# Substitutions in a nanobody against a nuclear transport factor 2-like protein

The starting design is a nanobody modelled against a nuclear transport factor 2-like protein from Protostomia, possibly a single domain of it.

Target: MAYNPQFSDIGSQFVQAYYQAYEAAANPEDRAVKLAGFYHDTCFFTFEDFAAQGKEAILNKIKSLPITKIAHNVTKCDCQPMADGGVIVMIIGQLKTDDDPPMPYAHTFILKADSNSFFIAHEFFRLCVHNF

Starting nanobody: QVQLQESGGGLVQAGGSLRLSCAKSGRDDGVIKMGWFRQAPGKEREFVAAIIYPFGSTNYADSVKGRFTILRDKGMNTAYLQMNSLEPEDTAVYYCAAAVLLEVNGEQEVFWGQGTQVTVSS

Here is the predicted structure of the unmutated complex.
Amino acid sequence: MAYNPQFSDIGSQFVQAYYQAYEAAANPEDRAVKLAGFYHDTCFFTFEDFAAQGKEAILNKIKSLPITKIAHNVTKCDCQPMADGGVIVMIIGQLKTDDDPPMPYAHTFILKADSNSFFIAHEFFRLCVHNF
Amino acid sequence: QVQLQESGGGLVQAGGSLRLSCAKSGRDDGVIKMGWFRQAPGKEREFVAAIIYPFGSTNYADSVKGRFTILRDKGMNTAYLQMNSLEPEDTAVYYCAAAVLLEVNGEQEVFWGQGTQVTVSS
């Protein structure tokens, strides 16, 4: 067990690749296709009040989201190394979807190594909405 | 500036259904979330349901889960509360709420409707 000294670069490059794939999708079905390689069957996923484990359930949720155009404006991307070589990534930023107003959001990944790449082991996504 | 107008309240028999509507008007501020609250006589206002506009994510109070459905129109000016299998305990004034992201300072502010009475008789 060892900390990965390149945790910050790994986390930042992962986020860039993930959001690029997310945003490049032409429609919700294409988005699930473009994101499939980031997830494994062991992944835990929380998206707002939806929670699931497993690649199929996660991709079905992503496909169900009624958005076509999306842009992530990252304000901060904080990374920390884990004792097993994984990377914790915490993001805050603003999200623009279709004709909706820009929305603050928080996004967290826990990345684990798999051969020569990293996959999502845990993910949290939440719009930062107050009051109710 | 931002105004919310509820409609659809009334008297209904237990087991019946009712659909509340909430229309937003006024300034062209960005609605990020709409919700429904209710207040029965002698009780505090309680959360019923909410929907977040970008994704359509929903959240419900346990007491209404499976019976009530919050919906939005695609123009994002109106939210609905479909209430099925109504019980006398659902009797209350129902208030619409909208959370708006204010462009002037980036704060989130909540606007409330005047309320609409729902009465469920046995």

Residues are numbered sequentially along each chain, not by an antibody scheme. All structures and binding effects here are computed, not measured.

The binder's CDR2 sets F55 into a hydrophobic patch formed by target F47, L65, I67, L95, T97, F125 and L127. The target's last residue, F132, lies among binder K33, F37, A50, A97, A99 and V110. Binder I32 meets the target loop around P101, and binder Q108 hydrogen bonds to the backbone of target C128 and H130.

Each mutant is made from the running best, initially this design, and compared with it. Substitutions always refer to the binder.

## G35T and S57T

G35 only grazes target F132, while S57 in CDR2 rests against target E48. The predicted affinity conferred by G35T with S57T trails that of the running best.

The mutant cannot be placed reliably on the target, so contacts offer no explanation. Both substitutions are dropped.

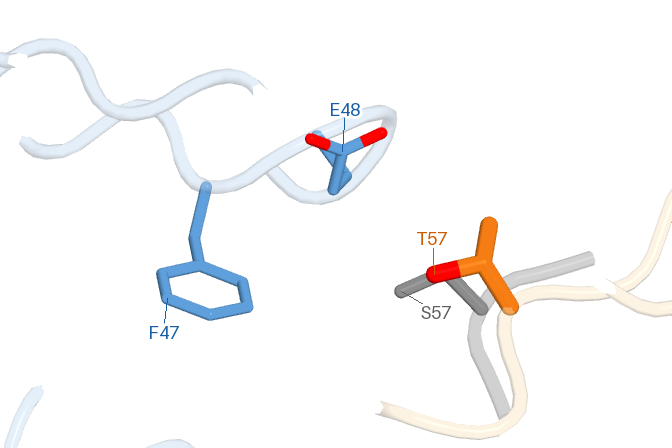
S57T near target F47 and E48, with the old side chain gray, the new one orange and target residues blue. Here and below, any dashes link polar atoms that lie close in one sampled model; only those that persist from model to model count as bonds in the text.

## G35F and V110Y

G35 now becomes aromatic, as does V110, which contacts target N131 and F132. This pair is expected to lower affinity for the target and is discarded.

Again the binding mode is uncertain. Both mutants enlarge G35, hinting at limited room near target F132, though neither tests that alone.

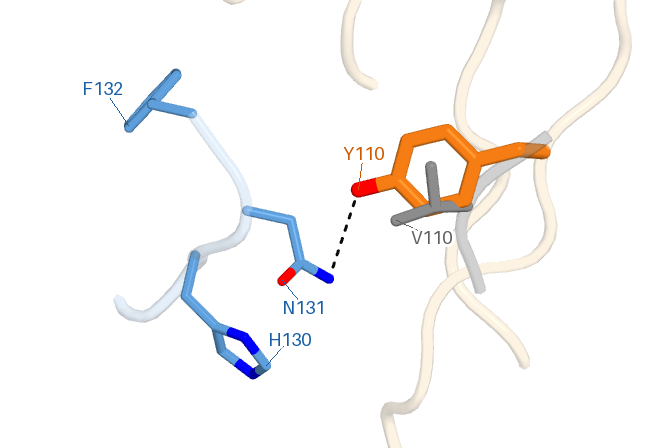
V110Y beside target H130, N131 and F132.

## K33M and T58K

K33 in CDR1 touches target V129 and F132 and hydrogen bonds to the F132 backbone. T58 brushes target D49. For K33M with T58K, the computed call is better, giving a new running best.

M33 keeps the nonpolar contacts without the hydrogen bond, while the K58 backbone bonds to target D49. Binder S57 and N59 gain hydrogen bonds to target E48 and the F132 backbone, respectively. These may outweigh contacts lost by binder Q108 and V110.

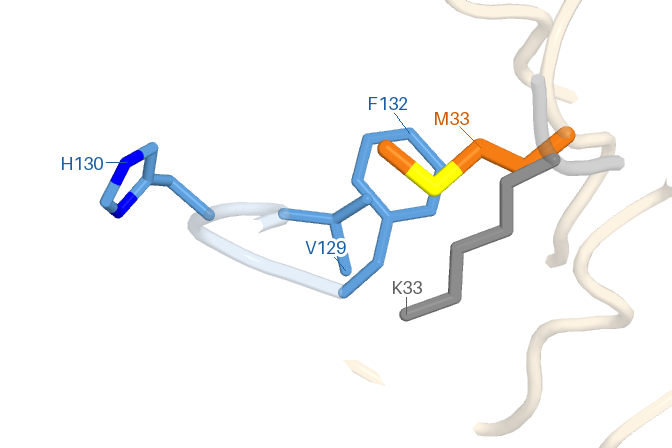
K33M beside target V129, H130 and F132.

## L101Y and Q108T

In CDR3, L101 lies against target P104, and Q108 touches target V129 and bonds to the H130 backbone. With L101Y and Q108T, modelled affinity falls below that of the running best, which is retained.

Y101 moves to target P101 and P102, T108 has no lasting contact, and binder N59 loses its bond to target F132. Threonine may be too short to reach the target from here.

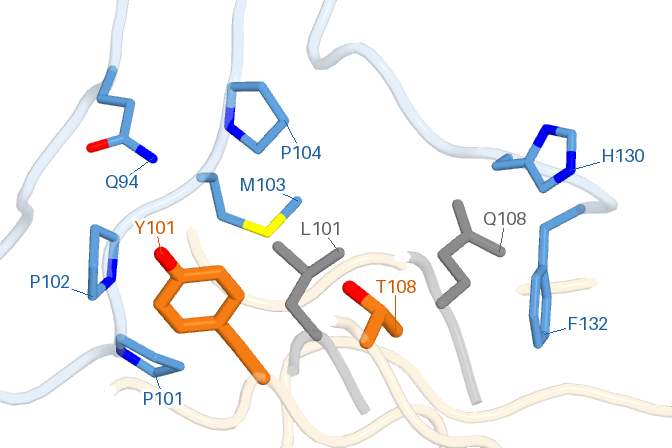
L101Y and Q108T with target P101 to P104, H130 and F132.

## P54A and L101W

P54 in CDR2 touches target L127, and L101 still meets target P104. Together, P54A and L101W are expected to raise affinity, and both are carried forward.

A54 contacts target M103 as well as L127, and W101 stays on target P104. Binder I52 also gains target M103 and L127, although the hydrogen bonds from binder S57 and K58 disappear. Removing proline may let CDR2 settle closer, or the broad indole may cover the target proline better.

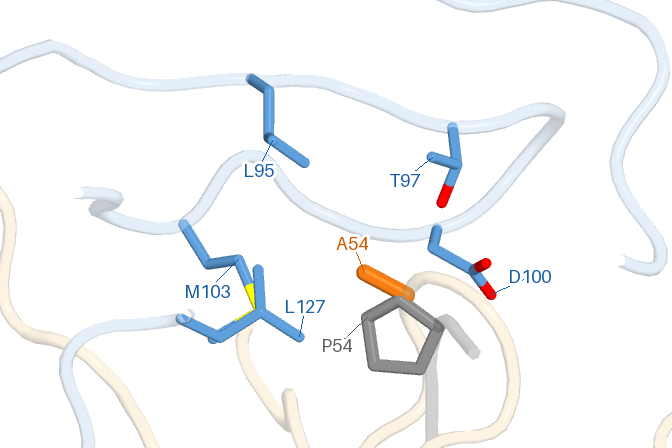
P54A near target D100, M103 and L127.

## F55M and A97Q

F55 fills the target's hydrophobic patch, and A97 in CDR3 touches target F132. The prediction for F55M with A97Q is far worse, so neither is kept.

M55 loses target L65, L95 and T97, while Q97 gives up F132 and only skims target N131. A flexible chain probably fills the patch less well than a ring, and glutamine may be too large or polar beside F132.

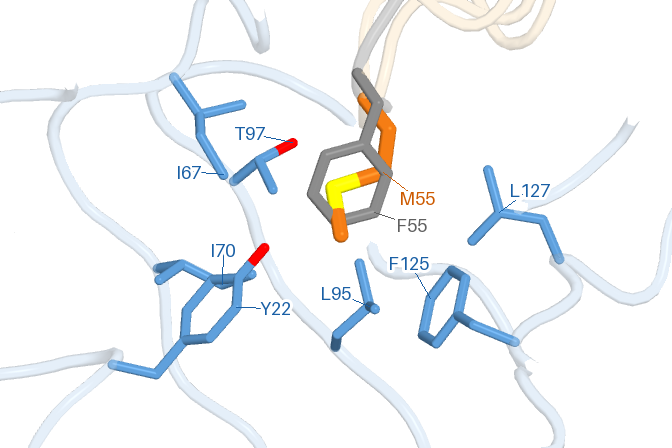
F55M among target I67, I70, L95, T97, F125 and L127.

## F55D, S57T and A97G

The same two residues change again, along with S57, the neighbor of target E48. The computed affinity conferred by F55D, S57T and A97G falls far short of the running best, which stands.

No dependable placement emerges. Burying aspartate among hydrophobic side chains is generally costly, a plausible but unconfirmed cause here.

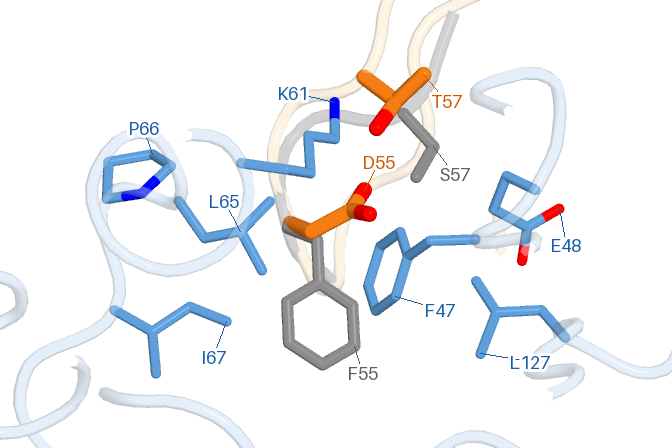
F55D and S57T near target F47, E48, L65, I67 and L127.

## M33K and A99L

M33 touches target V129 and F132, while A99 in CDR3 touches only F132. Restoring lysine with M33K and adding A99L is expected to strengthen binding, and this mutant takes over.

The binder shifts on the target. K33 regains its bond to the F132 backbone, and L99 spans target V129 and F132. Leucine may supply the nonpolar cover that methionine provided, letting the design have both that cover and the hydrogen bond.

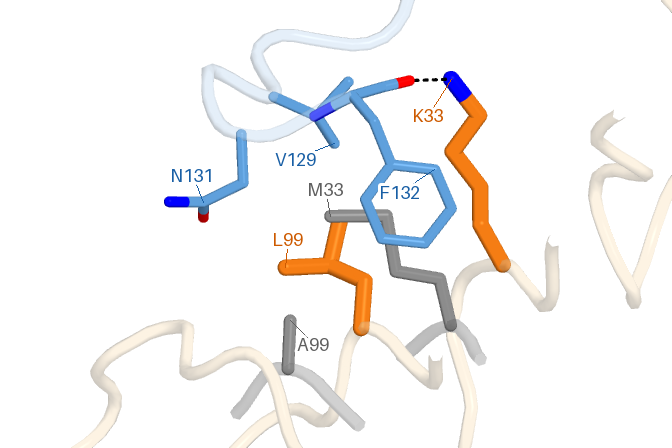
M33K and A99L beside target V129, N131 and F132.

## I52Y, F55W and L99H

I52 contacts target E48 and L127, F55 occupies the patch, and L99 covers target V129 and F132. For I52Y, F55W and L99H together, the modelled call is far worse, and all are rejected.

Y52 hydrogen bonds to target E48, H99 bonds to the target H130 backbone, and W55 keeps most of the patch. Binder V110, however, loses target N131 and F132. Bulkier rings may strain the fit, but the contacts do not explain so large a drop.

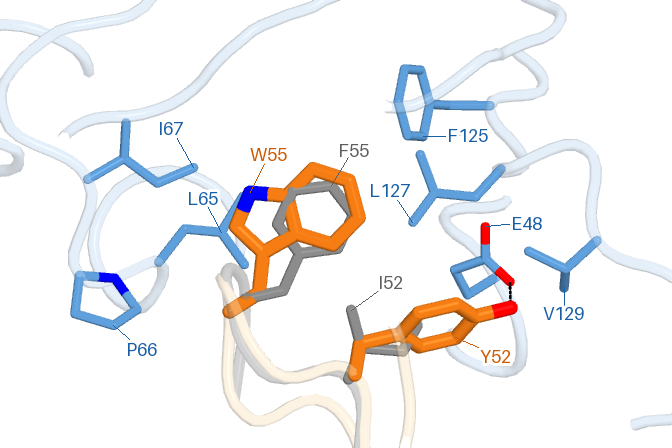
F55W and I52Y with target E48, L65, I67, F125, L127 and V129.

## S57V and W101L

S57 now only brushes target F47, K61 and L65, while W101 lies against target P101 and P102. The predicted affinity conferred by S57V with W101L is below that of the running best, so the pair is set aside.

V57 gains target F47, and L101 keeps both prolines. Aromatic faces stack well on proline rings, so leucine may make the same contacts less effectively.

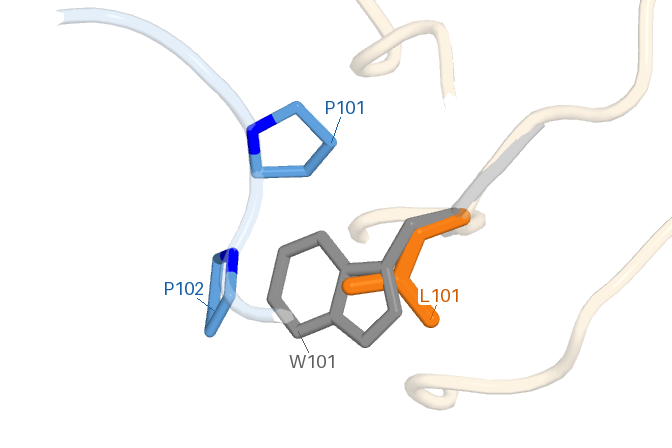
W101L beside target P101 and P102.

## S57V and Q108I

S57V is now paired with a change at Q108, which touches target V129 and bonds to the target C128 backbone. This combination is expected to raise affinity and becomes the running best.

V57 again meets target F47, and I108 trades the hydrogen bond for nonpolar contact with target P104. Since this mutant and the previous one share S57V, their difference comes from keeping W101, adding I108, or both.

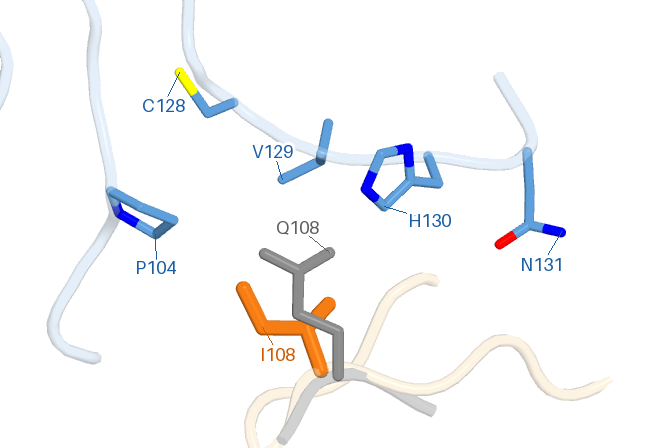
Q108I with target P104 and C128 to N131.

## V31I, Y53F and G56N

V31 in CDR1 grazes target P101, while Y53 and G56 in CDR2 make no persistent contact. The computed call on V31I, Y53F and G56N is better, and all three are adopted.

I31 and F53 remain peripheral, but N56 reaches target P66 and binder F55 gains target M103. The wider CDR2 footprint may account for the gain, although no substitution is tested separately.

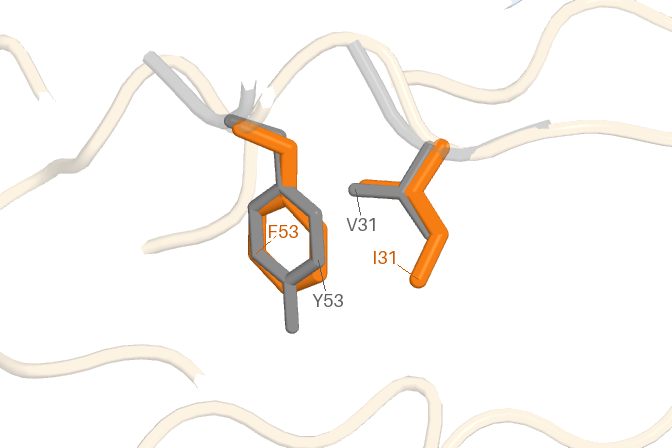
V31I and Y53F, with no target residue close enough to be drawn.

## A50L, F55G and A97T

A50 and A97 both touch target F132, and F55 contacts target F47, I67, M103, F125 and L127. With A50L, F55G and A97T, predicted affinity trails the running best by a wide margin, and the mutant is dropped.

L50 and T97 still meet target F132, but G55 merely skirts target L65, P66 and I67. Emptying the hydrophobic patch is the likeliest cause.

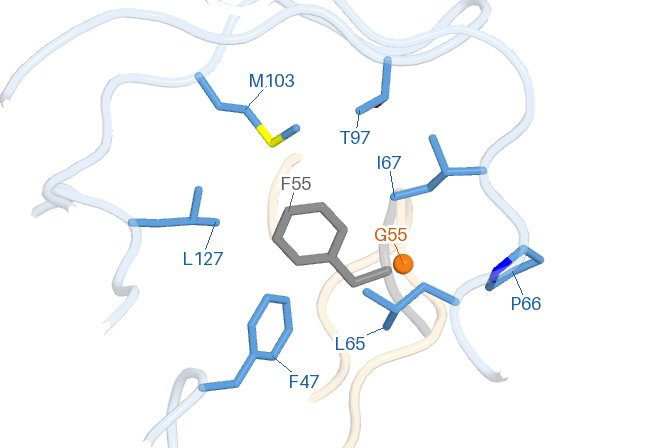
F55G near target F47, L65, I67, M103 and L127.

## I52L, A54V and V57S

I52 touches target E48 and L127, A54 touches target D100 and M103, and V57 touches target F47 and E48. Combining I52L, A54V and V57S is expected to lower affinity sharply, so the running best remains.

L52 keeps its partners and V54 adds target I67 and T97, but S57 loses both of its own. Binder F55 loses target M103, and binder N56 leaves target P66. Valine at 54 may push the loop out of position just as serine weakens its hold.

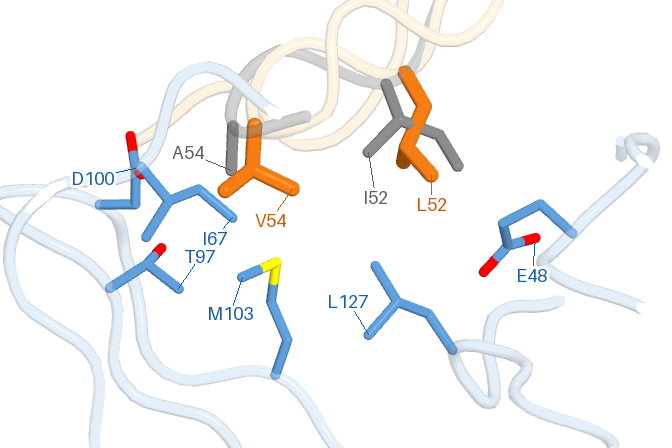
A54V and I52L with target E48, I67, T97, D100, M103 and L127.

## I32S and W101Y

I32 rests on target M103, and W101 on target P101 and P102. For I32S with W101Y, the predicted call is worse, and neither is retained.

S32 makes only glancing contact, Y101 keeps the prolines, and binder F55 also loses target M103. Less nonpolar cover over this part of the target probably contributes.

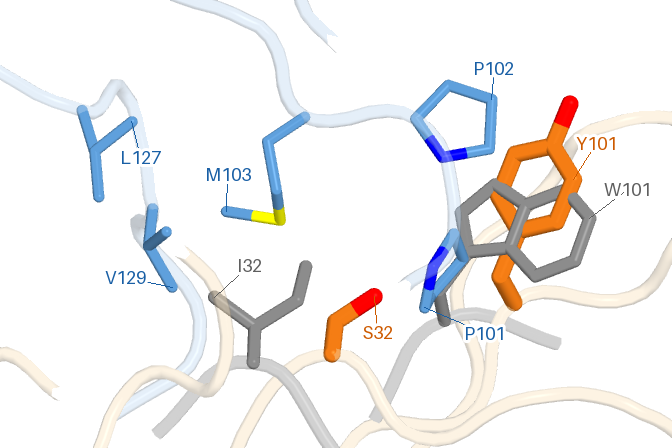
I32S and W101Y near target P101, P102 and M103.

## The final design

The overall best is the mutant that introduced V31I, Y53F and G56N. It also carries P54A, S57V, T58K, A99L, L101W and Q108I, with K33 restored. It is predicted to bind far better than the start, through a confidently modelled interface.

Final nanobody: QVQLQESGGGLVQAGGSLRLSCAKSGRDDGIIKMGWFRQAPGKEREFVAAIIFAFNVKNYADSVKGRFTILRDKGMNTAYLQMNSLEPEDTAVYYCAALVWLEVNGEIEVFWGQGTQVTVSS

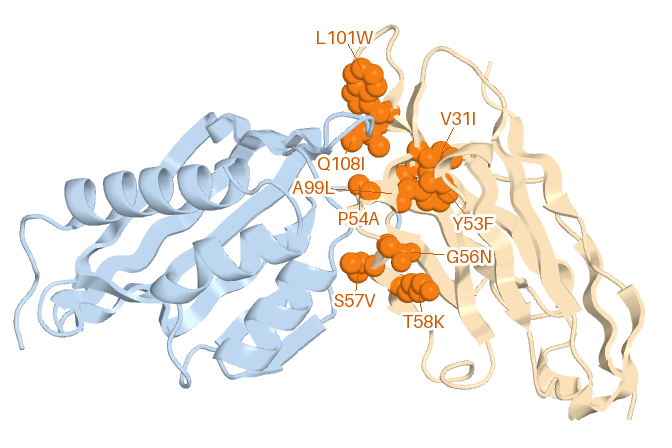
The final complex, with the target pale blue, the binder pale orange and side chains that differ from the start as orange spheres.

## What this target wants

The predictions favor phenylalanine at binder position 55, set against target F47, I67, M103, F125 and L127. Every mutant replacing it fares far worse, though each also carries other changes. Around it, they favor a small residue at 54, nonpolar I52 and V57, and N56 reaching target P66.

Target F132 is the other anchor. The favored binder surrounds it with F37, A50, A97 and L99, while K33 bonds to its backbone. Along target P101 to P104, the preference is for nonpolar cover from binder I32, W101 and I108. Polar contacts complete the model, with binder N59 bonding to target D49 and binder K74 forming a salt bridge with target D100.

The predictions argue against replacing F55 or W101, enlarging G35 or A97, and putting serine in place of I32 or V57. Because substitutions come in groups, these preferences are inferences about each position. Overall, close nonpolar fit appears to matter more here than added hydrogen bonds.